Minibinder mutations against a glycosyltransferase family 2 protein

The target was a glycosyltransferase family 2 protein from Bacillota.

Target sequence: MSKVSIIVPIYKVENFLGRCINSIVNQSYKNLEIILVDDGSPDKCGVMIDEYKKSDSRIISLHKKNGGLSDARNYGMKYVTGEYVFFLDSDDYIELDTIEYLVENIKKTMLT

Starting binder sequence: MSKEEIEIQKRLFEKYGIKAFAALVNSKKGVKYIGPFLPANELSPEEIDSIFELVDEVIKELQ

Modelled complex:
Amino acid sequence: MSKVSIIVPIYKVENFLGRCINSIVNQSYKNLEIILVDDGSPDKCGVMIDEYKKSDSRIISLHKKNGGLSDARNYGMKYVTGEYVFFLDSDDYIELDTIEYLVENIKKTMLT
Amino acid sequence: MSKEEIEIQKRLFEKYGIKAFAALVNSKKGVKYIGPFLPANELSPEEIDSIFELVDEVIKELQ
């Protein structure tokens, strides 16, 4: 089973972050590496990702000085160990079968 | 695959030789892109930035 790394750049989204992270941890595809990148958020986001790390061993909580969305994504890439990487906006969420669907589709694409 | 995913895959192959890509548009929130899904090996920071710009461009073109 391929490992999928999910990078979530985070800045000023304390009201949305919970549903984002919960949608990831509850995925039907279980072989995940969850890389949460706090881009120097001034709100509760930094504390929130450290708390989520305590409840799910697949979570890596990272904290960096604010540098913008591109910088946060590339910071997270340094920690990727998965065969595939998925980027998710922290103010969004995914359906429970999203990663399973994506893995299936990317394998069909590679066979052609 | 959506028409956006097909076009993004085509352009990624043409520019970077990348054969595999998938992304989802969250239709529950209108036309909102929820990120590329890529093979992870050897993506440079410049390539990642360019992929996001390309994804945004394709989504705008096909809206």

All structures of binder and target together were computer models, and the binding outcomes were predicted from them rather than measured.

Trial 1. N26H and F37L, made together in the starting binder, left predicted binding essentially unchanged. Phe37, on the binder's second strand, had sat in a hydrophobic pocket formed by target Val4, Tyr84, Phe86, Leu102, Val103 and Ile106. The smaller leucine reached all of these except Val4, suggesting that an aromatic ring was not essential. Binder His26, in a loop, only grazed target Glu95. The starting design remained the parent sequence.

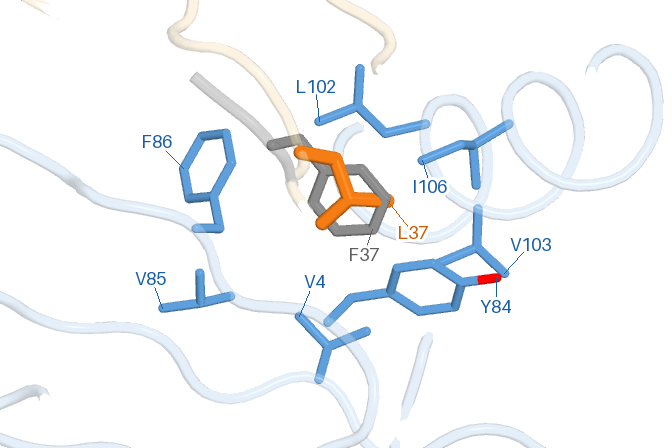
F37L with target residues including Val4, Tyr84, Phe86 and Leu102, showing the old side chain in gray, the new one in orange and the target in blue. These views use one predicted model apiece and draw its polar contacts as dashes; the text counts only contacts that most of the models share.

Trial 2. N26H, Y33R and F52M improved predicted binding. Neither Asn26 nor Tyr33, both binder loop residues, had made lasting contact with the target. Now His26 lay against target Tyr93 and Glu95, hydrogen bonding to Glu95 and, backbone to backbone, to Tyr93. Arg33 formed salt bridges with target Asp89 and Asp92, a plausible charge match for this acidic loop. On the binder's second helix, Met52 kept phenylalanine's contacts with target Arg73 and Phe87. Binder Val25 also settled against target Leu88, Asp92 and Ile94, while binder Lys32 let go of Asp92. No mutation could be credited alone, and all three entered the parent sequence.

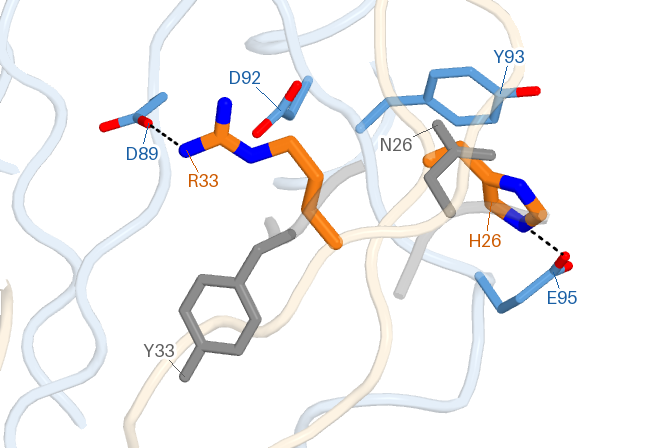
N26H and Y33R near target Asp89, Asp92, Tyr93 and Glu95, with the old binder superimposed on the new pose.

Trial 3. With A20F and L38W, predicted affinity fell sharply. Binder Leu38, on the second strand, had shared a backbone hydrogen bond with target Val85 and rested on target Phe87, whereas the binder's loop residue Ala20 had no consistent contact. The variant gave no reliable model of the complex. Either bulky ring may have caused crowding, and neither was kept.

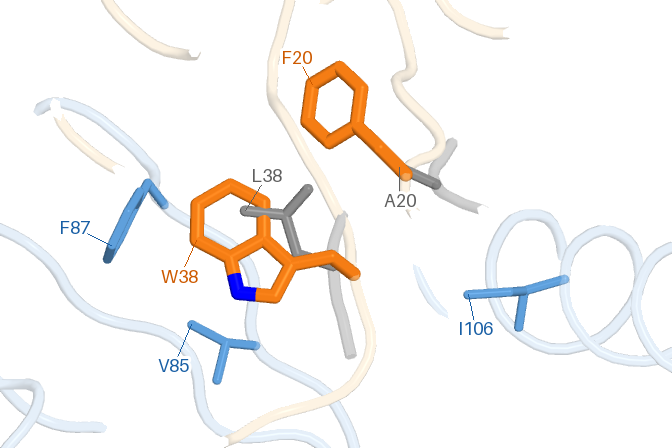
L38W and A20F with target Val85, Phe87 and Ile106.

Trial 4. K19Y reduced predicted binding. Lys19, in a binder loop, had only brushed target Ile106 and Thr109, while tyrosine packed against Thr109 and Met110. Elsewhere, binder Pro39 gained contact with target Ile106, and binder Ser27 lost its hydrogen bond to target Asp92. That loss may have outweighed the added packing, though the contacts gave no clear explanation. Lys19 stayed.

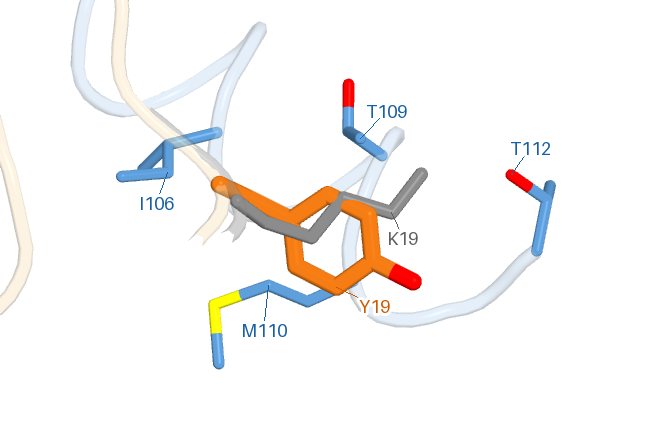
K19Y beside target Ile106, Thr109, Met110 and Thr112.

Trial 5. F21L and A22E, both on the binder's first strand, greatly reduced predicted binding. Phe21 had lain along a target helix at Asn105, Ile106 and Thr109, and Ala22 had lightly touched target Leu102. No dependable bound arrangement emerged. Lost packing at position 21 or a charge near the hydrophobic Leu102 could have been responsible, and the pair was dropped.

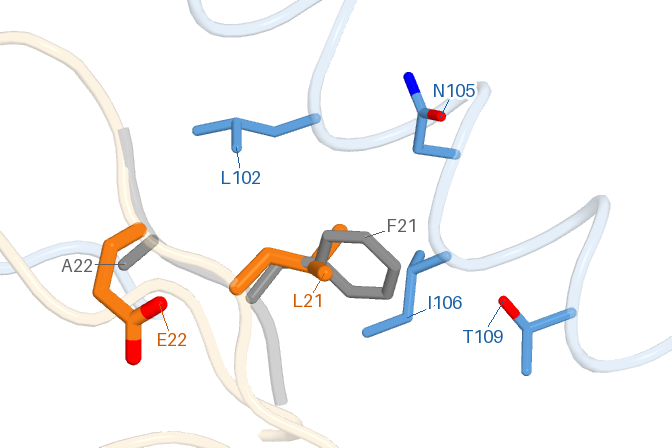
F21L and A22E with target Leu102, Asn105, Ile106 and Thr109.

Trial 6. After A20S, H26A and L43E, all in binder loops, predicted affinity fell steeply. The binder could not be placed with confidence. Of the replaced residues, only His26 had steadily engaged the target, at Tyr93 and Glu95. Removing its ring was therefore a possible cause, although the other mutations could not be excluded. The parent sequence was retained.

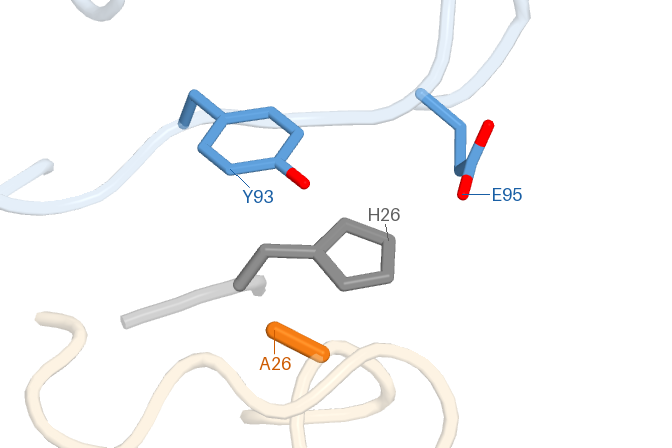
H26A near target Tyr93 and Glu95, with the variant superimposed on the parent's pose.

Trial 7. F37W alone caused a large fall in predicted affinity. Binder Phe37 had filled the pocket between the target's strand residues Val4, Tyr84 and Phe86 and helix residues Leu102, Val103 and Ile106. Tryptophan yielded no convincing complex and was discarded. Since leucine had been tolerated in trial 1, the likely problem was that the indole was too large.

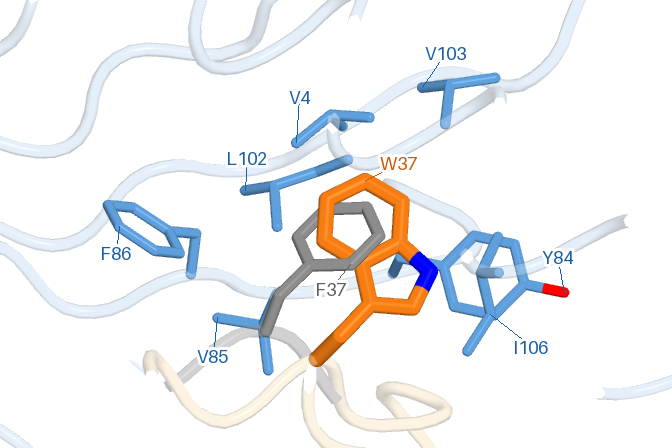
F37W among target Val4, Tyr84, Val85, Phe86, Leu102, Val103 and Ile106.

Trial 8. K28Q, F37E and I48F together reduced predicted binding severely. The bound position became uncertain, and each mutation offered a possible reason. Glu37 put a charge where the binder had met the hydrophobic pocket. Gln28 lacked the charge through which Lys28, a loop residue lying on target Phe16, had paired with target Asp91. Phe48 added bulk where the second helix had met target Met77 and Phe87. None was carried forward.

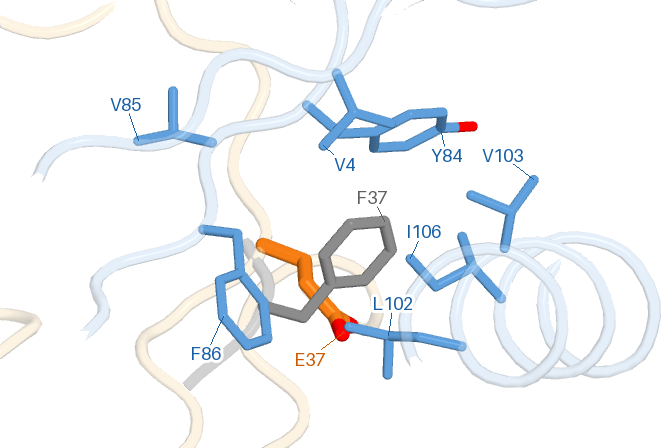
F37E with target residues including Val4, Tyr84, Phe86 and Ile106.

Trial 9. With H26Y and L43Q, predicted binding was much reduced. Binder Tyr26 lost histidine's packing and hydrogen bonds with target Tyr93 and Glu95, and binder Val25 came away from target Leu88 and Asp92. Binder Lys32 and Ile34 gained contacts with target Asp92 and Phe86, respectively, while position 43 had no stable contact before or after. The larger ring may have displaced the loop, although its effect was not isolated. Both mutations were dropped.

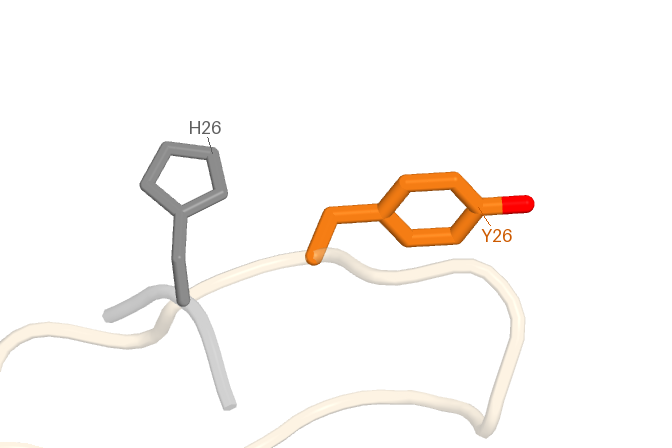
H26Y with the old binder superimposed on the new pose and no target residue near enough to be drawn.

Trial 10. L38A and I48V lowered predicted affinity. Binder Ala38 kept the backbone hydrogen bond to target Val85 but no longer reached Phe87, and binder Val48 kept target Phe87 but lost Met77. Binder Pro39 gained packing against target Tyr84 and Ile106, while Ser27 lost its hydrogen bond to target Asp92. The shorter side chains probably covered this hydrophobic surface less fully, and the parent sequence stood.

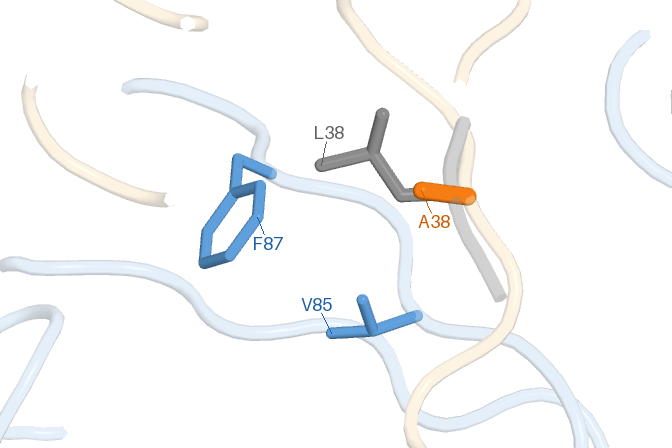
L38A beside target Val85 and Phe87.

Trial 11. F21L and F37K sent predicted affinity far below that of the parent sequence. The replaced binder phenylalanines had contacted the target helix around Ile106 and the adjoining pocket, and the variant had no trustworthy placement. The cost of burying lysine in that pocket was a likely cause, although Leu21 may have contributed. Neither was adopted.

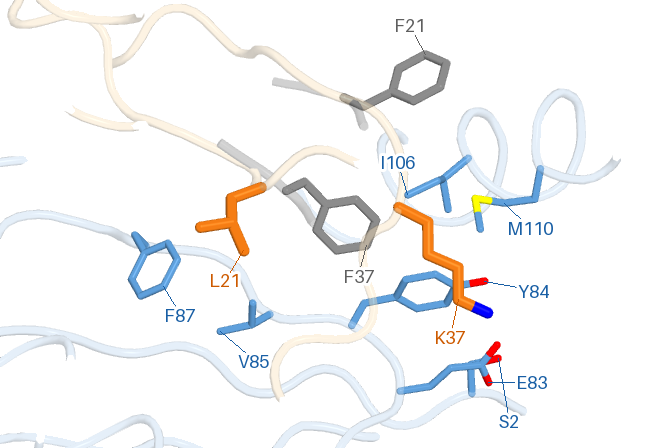
F37K and F21L, with the variant superimposed on the parent's pose, alongside target residues including Glu83, Tyr84, Phe87 and Ile106.

Trial 12. F37K, this time with P45A, again greatly reduced predicted binding. Pro45, on the binder's second helix, had touched target Asn74, and the new model was too uncertain to assign contacts. Lys37 was common to this trial and the previous one, supporting the inference that the pocket disfavored charge, although neither trial tested it alone. The variant was set aside.

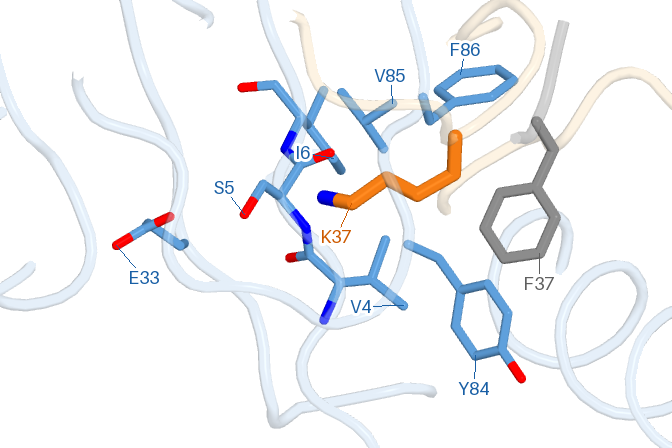
F37K, with the variant superimposed on the parent's pose, alongside target residues including Val4, Tyr84, Val85 and Phe86.

Trial 13. I48H by itself made predicted affinity fall sharply. Binder Ile48 had nestled against target Met77 and Phe87, and with histidine no well-defined complex was found. A flat, polar imidazole was presumably a poor substitute for an aliphatic side chain against these nonpolar residues. Ile48 was kept.

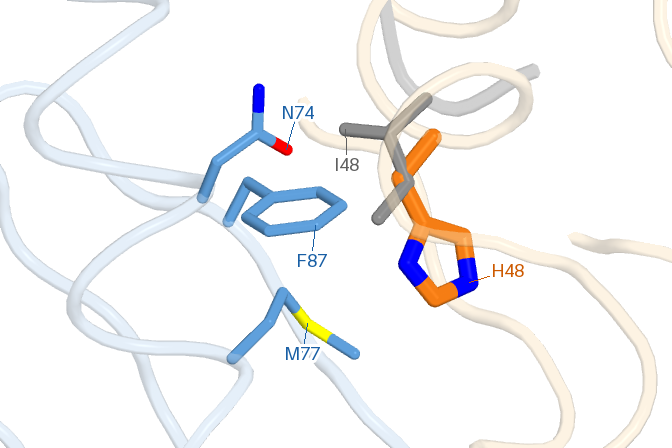
I48H with target Asn74, Met77 and Phe87.

Trial 14. With H26K, predicted binding was reduced. Binder Lys26 preserved the backbone hydrogen bond and packing with target Tyr93, but exchanged histidine's packing and hydrogen bond with target Glu95 for a salt bridge. An ion pair made by a flexible side chain may have been worth less than the fit of the compact ring. His26 remained.

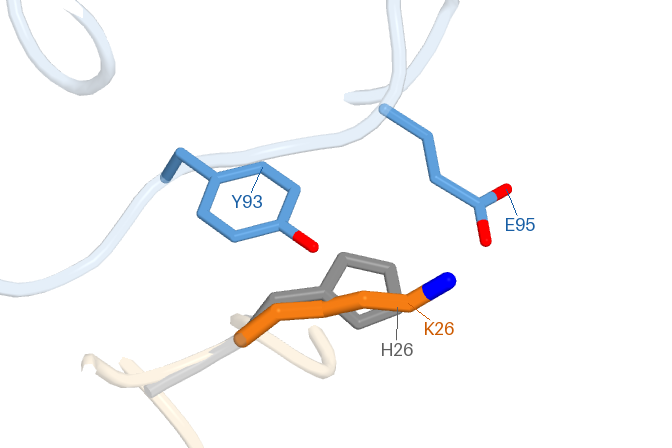
H26K beside target Tyr93 and Glu95.

Trial 15. A23K produced a large rise in predicted affinity. Ala23, on the binder's first strand, had contacted only target Leu102, whereas lysine also reached Tyr101. Binder Leu38 and Pro39 gained packing against target Val85 and Ile106, respectively. No salt bridge appeared, so the benefit may have come from the hydrocarbon portion of lysine lying along the target helix. A23K joined the parent sequence.

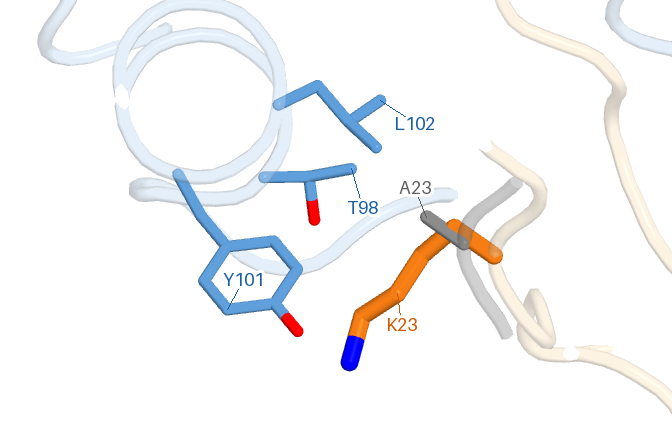
A23K with target Thr98, Tyr101 and Leu102.

Trial 16. P36Y, L38A and M52Q strongly reduced predicted binding. On the binder's second strand, Tyr36 retained proline's backbone hydrogen bond and packing with target Phe87. Ala38 kept its backbone bond but lost packing against target Val85 and Phe87, and binder Gln52 held target Arg73 but lost Phe87. Among other shifts, binder Leu43 reached Phe87 and Pro45 left target Asn74. Thinner hydrophobic coverage was a plausible cause, suggesting that strand pairing alone was insufficient. The mutations were not kept.

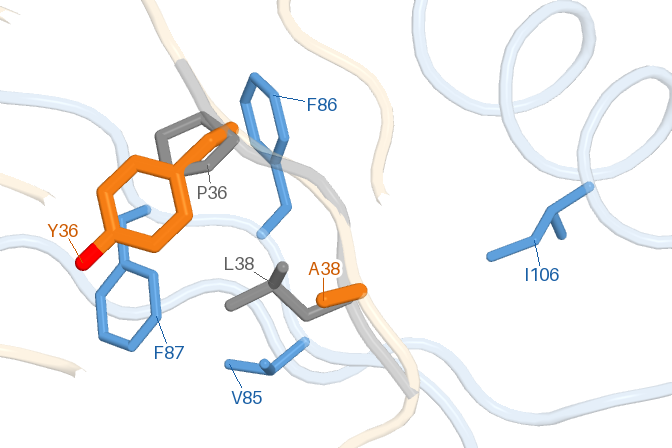
L38A and P36Y with target Val85, Phe86, Phe87 and Ile106.

Trial 17. After V25I, predicted affinity fell. In its binder loop, Val25 had touched target Leu88, Asp92 and Ile94. Isoleucine, despite being larger, lost the contact with Leu88. The site may have been too snug to take an extra carbon without repositioning the side chain. Val25 stayed.

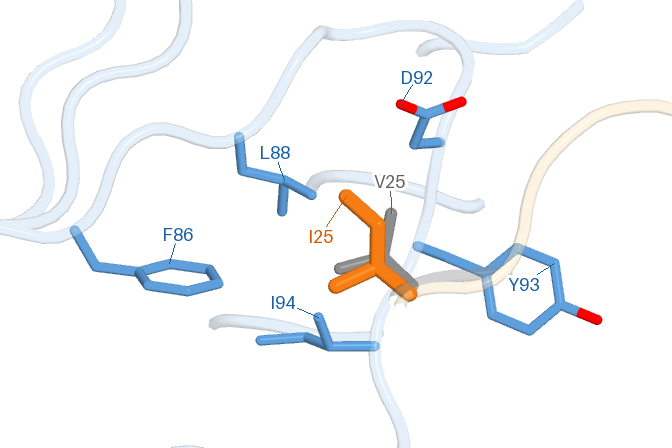
V25I among target Phe86, Leu88, Asp92, Tyr93 and Ile94.

Trial 18. With F21M and L38I, predicted affinity rose. Binder Met21 kept target Asn105 and Ile106 and exchanged Thr109 for the more hydrophobic Leu102. Binder Ile38 retained the backbone hydrogen bond to target Val85 but lost packing against Val85 and Phe87, which binder Leu43 now contacted. Binder Pro39 gained target Tyr84, while Lys19 and Ala40 of the binder lost packing. Methionine's flexibility and the cover supplied by Leu43 may both have helped, but the effects were not separable. Both mutations entered the parent sequence.

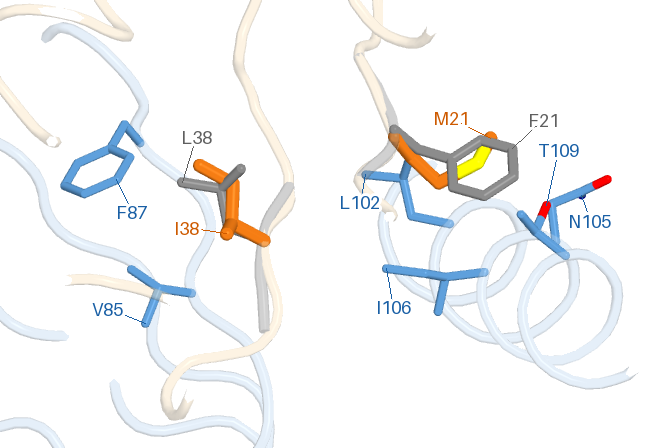
F21M and L38I with target Val85, Phe87, Leu102, Asn105, Ile106 and Thr109.

Trial 19. K19N and F37L left predicted binding about the same. Binder Asn19, like the lysine before it, only skimmed the target. Leu37 reached every pocket residue that phenylalanine had, again suggesting that either could fill the site. Binder Lys23 and Ala40 added packing against target Thr98 and Glu83, respectively, without evident benefit. The parent sequence was not replaced.

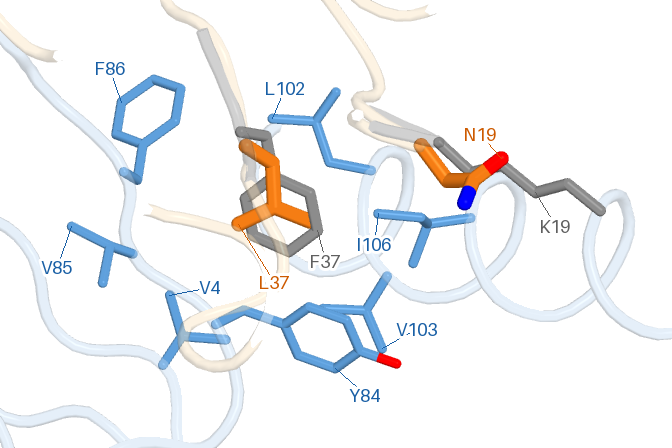
F37L and K19N with target residues including Val4, Tyr84, Phe86 and Ile106.

The best design overall came from trial 18 and carried F21M, A23K, N26H, Y33R, L38I and F52M. Its predicted binding was greatly improved over the start, and its interface was modeled with confidence.

Final binder sequence: MSKEEIEIQKRLFEKYGIKAMAKLVHSKKGVKRIGPFIPANELSPEEIDSIMELVDEVIKELQ

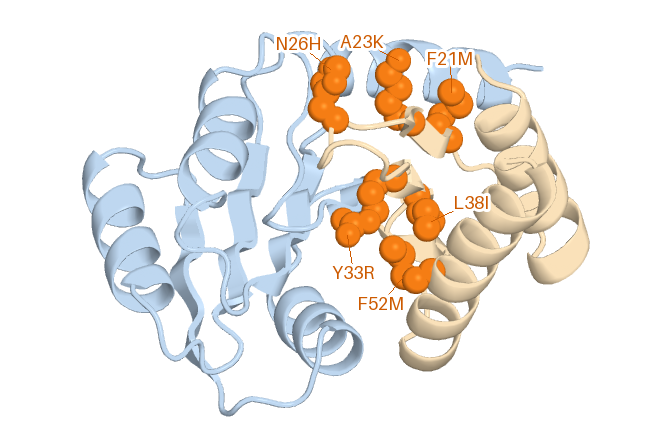
The final complex, with the target in pale blue, the binder in pale orange and the side chains that differ from the start as orange spheres.

The predictions favored a binder whose backbone at positions 36, 38 and 40 paired with target Phe87, Val85 and Glu83, with hydrophobic side chains around that pairing. Binder position 37 suited phenylalanine or leucine in the pocket lined by target Tyr84, Phe86, Leu102 and Ile106. The surface formed by target Met77, Val85 and Phe87 was best covered by nonpolar residues, here binder Leu43, Ile48 and Met52, with leucine or isoleucine at position 38. Along the target helix from Tyr101 to Ile106, the models favored long, flexible binder side chains: Lys23, the only gain traced to a single mutation, and Met21, which arrived with Ile38.

At the target's acidic loop from Asp89 to Glu95, the preferred binder combined positive charges at Lys28 and Arg33 with a close fit from Val25 and His26. Charge alone did not appear sufficient, since lysine at position 26 formed a salt bridge yet lowered predicted affinity.

Single mutations argued against tryptophan at binder position 37 and histidine at 48, and less strongly against isoleucine at 25 and tyrosine at 19. With less certainty, because the mutations came in combinations, the predictions also disfavored a charge at 37, alanine or tyrosine at 26, alanine or tryptophan at 38, and smaller or more polar side chains over target Met77 and Phe87.